Client: The site on the transcriptional regulatory protein PcoR features a phenylalanine in a loop, with helices alongside. How does a nanobody fit it?

The target sequence is: MQRILIVEDEQKTGRYLQQGLVEEGYQADLFNNGRDGLGAASKGQYDLIILDVMLPFLDGWQIISALRESGHEEPVLFLTAKDNVRDKVKGLELGADDYLIKPFDFTELVARVRTYCAGHARRPQQSAPSPI

The starting nanobody, numbered sequentially along its chain, is: QVQLVESGGGLVQPGGSLRLSCAASGSTFRILGMGWYRQAPGEQRESVASMNSNGNTYYADSVKGRFTISRDNAKNTVALQMNSLKPEDTAVYYCHAEVVVSRRYAQYWGQGTQVTVSS

Consultant: Every structure and outcome here is computed, and none is measured. The target's Phe57 lies against the binder's Ser47, Ser50 and Tyr58, while CDR2 hydrogen bonds to the target's Asp59 and Gln62. On the target's helices, Arg35 meets the binder's Tyr37, His96 and Glu98, and Glu69 meets its Arg30, Val100 and Arg103.

Client: What does L32Y in CDR1 do?

Consultant: It is predicted to be deleterious. Leu32 rests on the target's Leu58 and makes a backbone hydrogen bond to Gln62, whereas tyrosine finds no lasting contact. The pose shifts, adding some contacts with the target's loop but losing the binder's Arg30 salt bridge to Glu69. The ring may be too bulky here.

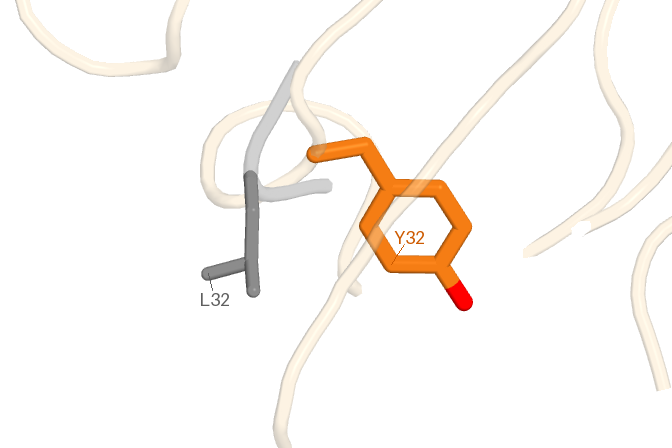
L32Y, with the old binder laid onto the new pose and no target residue near enough to draw; close-ups show old side chains gray, new ones orange and target residues blue. The close-ups each come from a single predicted structure, whose polar contacts are dashed; the text counts only contacts that most of the models share.

Client: And N52I/V100I?

Consultant: Predicted binding is greatly reduced, and no reliable pose emerges. In CDR2, Asn52 hydrogen bonds to the target's Gln62 and Phe57 backbone, which an isoleucine side chain cannot do. Val100 in CDR3 lies against Glu69, so either substitution could contribute.

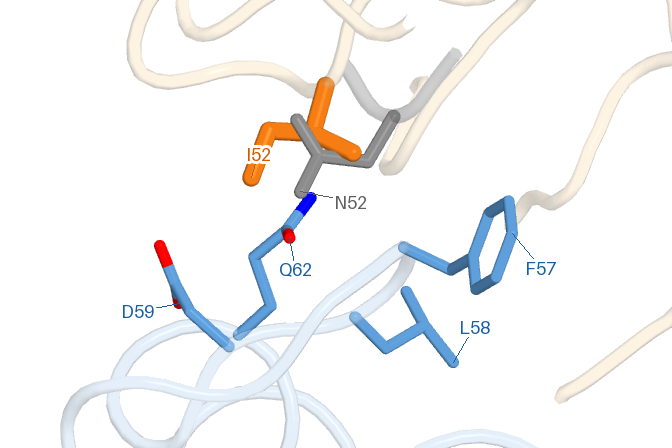
N52I beside the target's Phe57, Leu58, Asp59 and Gln62.

Client: How about N54V/Y105N?

Consultant: This variant is predicted to bind far worse, with no dependable placement. Valine cannot reproduce the hydrogen bond from Asn54 in CDR2 to the target's Asp59. Asparagine offers much less nonpolar surface than Tyr105, which covers the target's Leu38 from CDR3. Their effects cannot be separated.

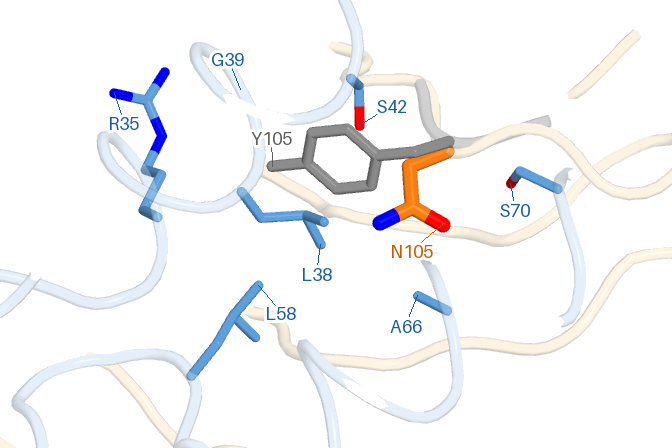
Y105N laid onto the earlier pose, near target residues including Arg35, Leu38 and Leu58.

Client: What happens with N52T/N54K?

Consultant: The pair is predicted to be severely damaging, and the pose becomes uncertain. Both new side chains are polar, but threonine may be too short to replace the bonds of Asn52. Lysine could attract the target's Asp59, yet is much longer than Asn54. Polarity alone appears insufficient.

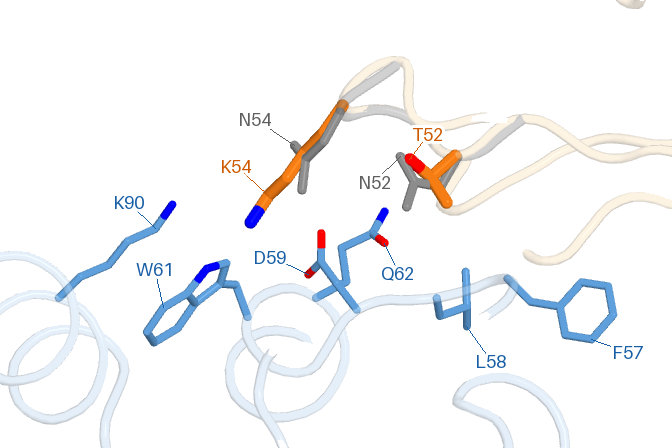
N52T/N54K laid onto the earlier pose, near target residues including Phe57, Asp59 and Gln62.

Client: And H96Q/Y105R in CDR3?

Consultant: Predicted binding falls sharply, leaving no convincing complex. His96 lies against the target's Arg35, and Tyr105 against Leu38. Both rings disappear, and a positive charge arrives near a leucine and an arginine, plausibly a poor setting for it.

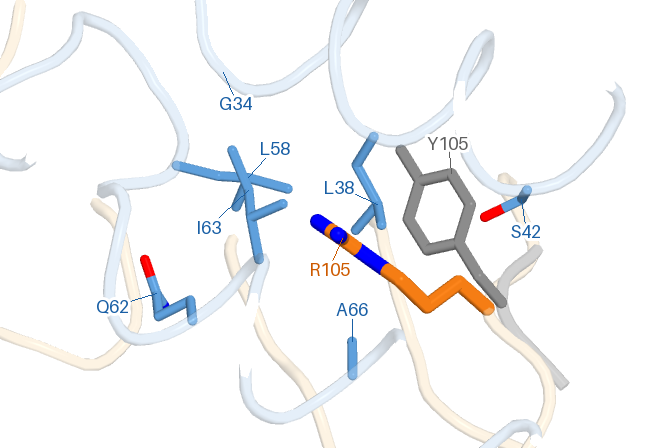
Y105R laid onto the earlier pose, near target residues including Leu38, Ser42 and Leu58.

Client: How does Y58H/R103Y fare?

Consultant: It is predicted to be strongly deleterious, without a trustworthy pose. Histidine is smaller and more polar than Tyr58, the CDR2 partner of the target's Phe57. In CDR3, Arg103 lies along the target's Glu69 and hydrogen bonds to its backbone, and tyrosine removes the complementary charge. Either loss might matter.

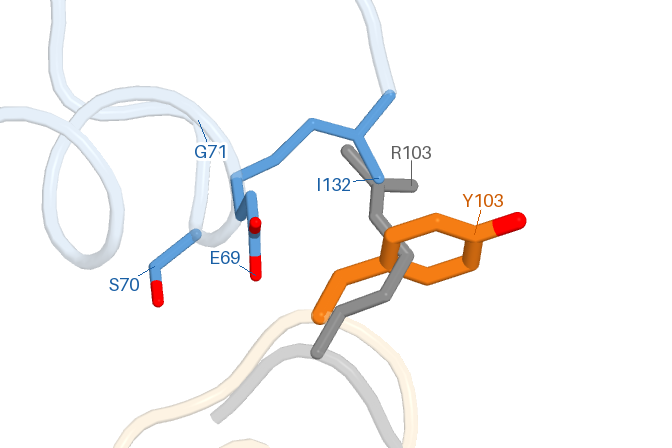
R103Y near the target's Glu69, Ser70 and Gly71.

Client: What about S50Y/Y58F in CDR2?

Consultant: Predicted binding is improved, and this variant becomes the incumbent. Ser50 and Tyr58 each touch only Phe57 on the target. Tyr50 also reaches Arg35 and Leu58, while Phe58 adds Pro56. Elsewhere, the binder's Leu32 moves from Leu58 to Ala66, and its Glu98 loses a salt bridge to Arg35. Broader nonpolar coverage of the loop may outweigh that loss, though neither substitution earns individual credit.

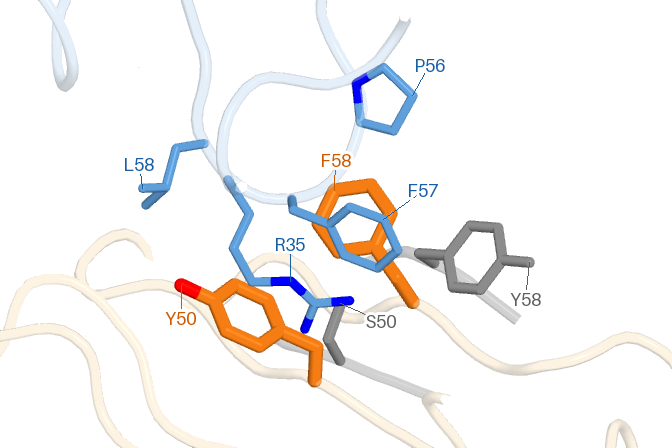
S50Y/Y58F with the target's Arg35, Pro56, Phe57 and Leu58.

Client: What does L32G do on that background?

Consultant: It is predicted to bind much worse, and its placement is unresolved. Glycine removes the side chain resting on the target's Ala66 and may loosen CDR1. Taken with the tyrosine result, this suggests a need for a medium-sized hydrophobic residue.

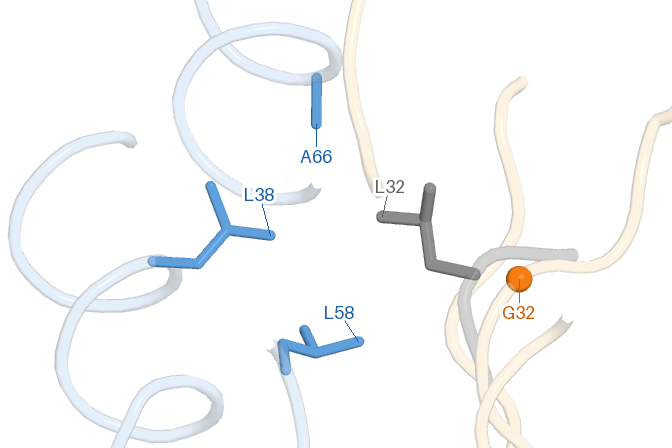
L32G laid onto the earlier pose, near the target's Leu38, Leu58 and Ala66.

Client: And G33A/E98D?

Consultant: These substitutions are predicted to be beneficial, and both join the incumbent. In CDR1, Gly33 has no stable contact, while alanine just grazes the target's Phe57 and Leu58. In CDR3, Glu98 only lies against Arg35, whereas aspartate also forms a salt bridge with it and touches Leu58. The binder's His96 regains Arg35, although Val100 leaves Glu69. The shorter acid may place its charge better, but alanine could also help by stiffening CDR1.

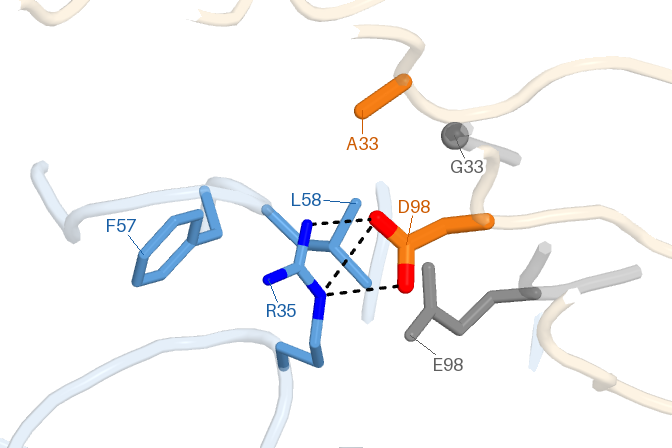
G33A/E98D beside the target's Arg35, Phe57 and Leu58.

Client: What about N52I alone?

Consultant: It is predicted to be highly damaging, with no credible pose. In this incumbent, Asn52 lies against the target's Gln62 and hydrogen bonds to it. Isoleucine is enough by itself to upset the model, probably because a branched, nonpolar group replaces that amide.

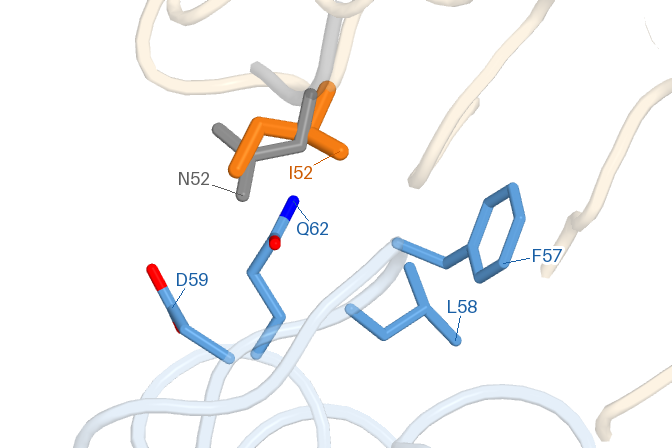
N52I next to the target's Phe57, Leu58, Asp59 and Gln62.

Client: And the reversion Y50S?

Consultant: It is predicted to be advantageous, so the incumbent takes serine back, keeping Ala33, Phe58 and Asp98. Tyr50 at this point covers the target's Pro56 and Phe57 and bonds to the Phe57 backbone. Serine still touches Phe57 and hydrogen bonds to Arg35 instead. The large ring is evidently dispensable here, which hints that Phe58 drives the earlier paired gain, although the background differs.

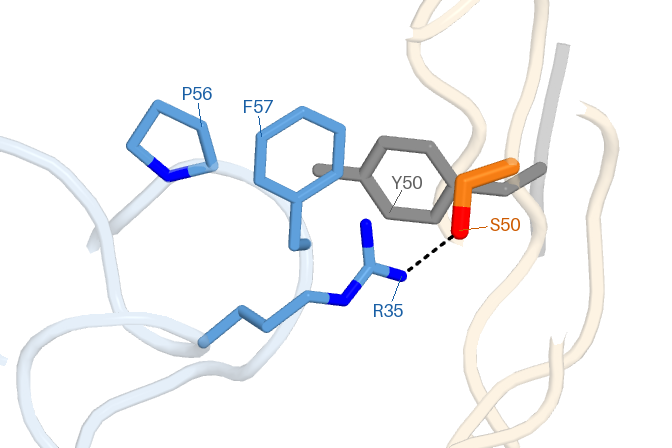
Y50S with the target's Arg35, Pro56 and Phe57.

Client: How does S53L/Q107Y do?

Consultant: Predicted binding is heavily reduced, and no pose is secure. Leucine lacks the hydroxyl with which Ser53 in CDR2 can bond to the target's Gln62. Gln107 in CDR3 lies against Arg35, where tyrosine may cause crowding. Either could be responsible.

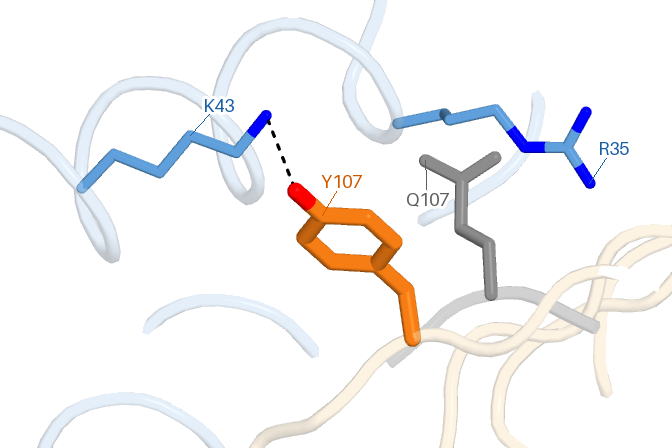
Q107Y near the target's Arg35 and Lys43.

Client: What about H96E/D98E?

Consultant: The variant is predicted to bind far worse, even though both glutamates form salt bridges with the target's Arg35. Position 98 loses Leu58, the binder's Ser50 and Gln107 lose Arg35, and its Phe58 leaves Pro56. Two long, neighboring acids may repel each other and disturb the fit around the arginine.

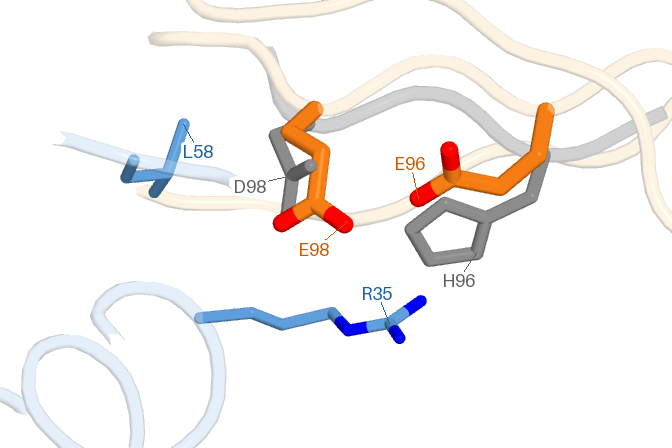
H96E/D98E beside the target's Arg35 and Leu58.

Client: And S50V/N54H?

Consultant: It is predicted to be tolerated, with essentially no change, so the incumbent stays. Valine keeps the contact with the target's Phe57 but gives up serine's bond to Arg35, and the binder's Ser47 loses Phe57. Histidine preserves the bond that Asn54 makes to Asp59 and adds contact with Gln62. Gains and losses may cancel.

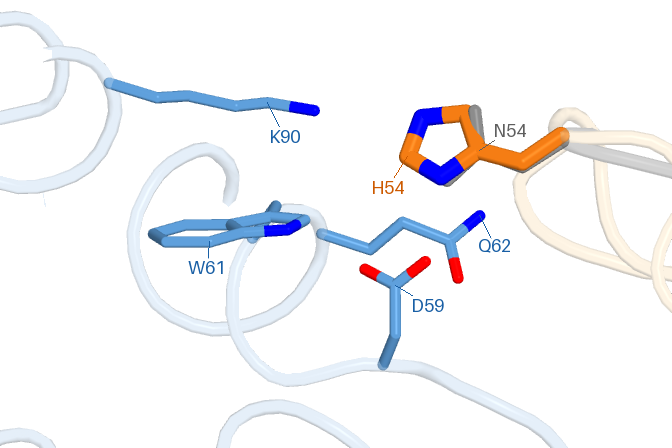
N54H near the target's Asp59, Trp61, Gln62 and Lys90.

Client: What does N52P/D98E do?

Consultant: Predicted binding is greatly reduced. Proline only brushes the target's loop and Gln62, losing the bond from Asn52 to the Phe57 backbone. Glu98 retains the Arg35 salt bridge but loses Leu58. The binder's Val100 picks up Ala66 and Glu69, while Arg103 no longer lies along Glu69 and Gln107 leaves Arg35. Both substitutions may contribute.

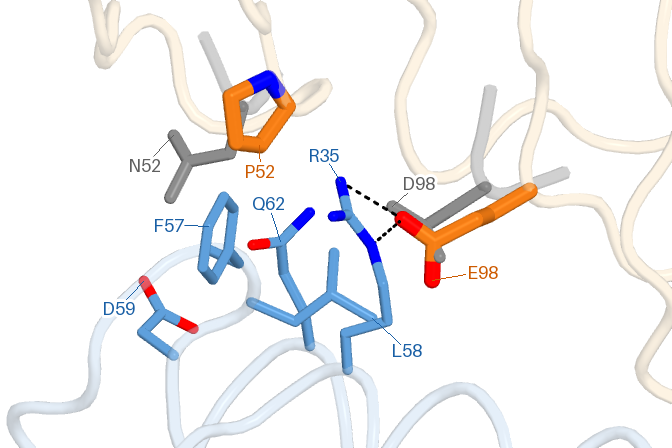
N52P/D98E with target residues including Arg35, Phe57, Leu58 and Gln62.

Client: Which design comes out best overall?

Consultant: The one carrying G33A/Y58F/E98D. It is predicted to bind far better than the starting nanobody, with a confidently modelled interface.

Its sequence is: QVQLVESGGGLVQPGGSLRLSCAASGSTFRILAMGWYRQAPGEQRESVASMNSNGNTFYADSVKGRFTISRDNAKNTVALQMNSLKPEDTAVYYCHADVVVSRRYAQYWGQGTQVTVSS

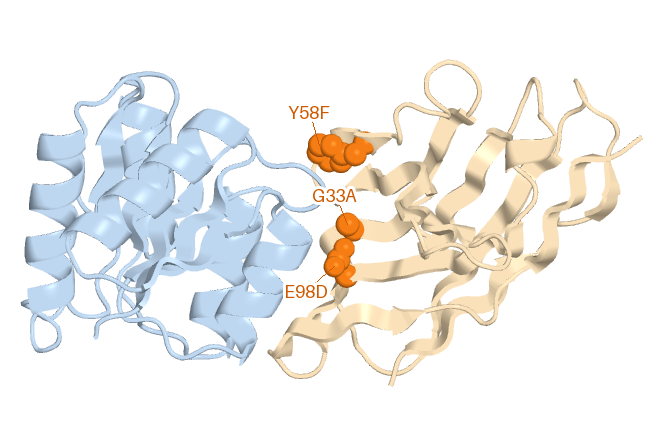
The final complex, with the target pale blue, the binder pale orange and side chains that differ from the start as orange spheres.

Client: So what does this target want from a binder?

Consultant: The predictions favor nonpolar cover for its loop, with well-placed polar partners nearby. The target's Pro56 and Phe57 suit phenylalanine at binder position 58, beside a small residue at 50, preferably serine. Arg35 suits a short acid at 98, supported by the binder's Tyr37, His96 and Gln107. The Phe57 backbone and Gln62 call for Asn52 and Ser53, while Asp59 accepts a hydrogen bond from asparagine or histidine at 54. The best design also keeps Leu32 and Ala33 in CDR1, Tyr105 over the target's Leu38, and Arg30 and Arg103 at Glu69.

The predictions argue against glycine or tyrosine at 32, isoleucine at 52 and paired glutamates at 96 and 98. Every other replacement at 52, and those at 53, 103, 105 and 107, also accompanies reduced predicted binding, but only in pairs, so those warnings are less certain.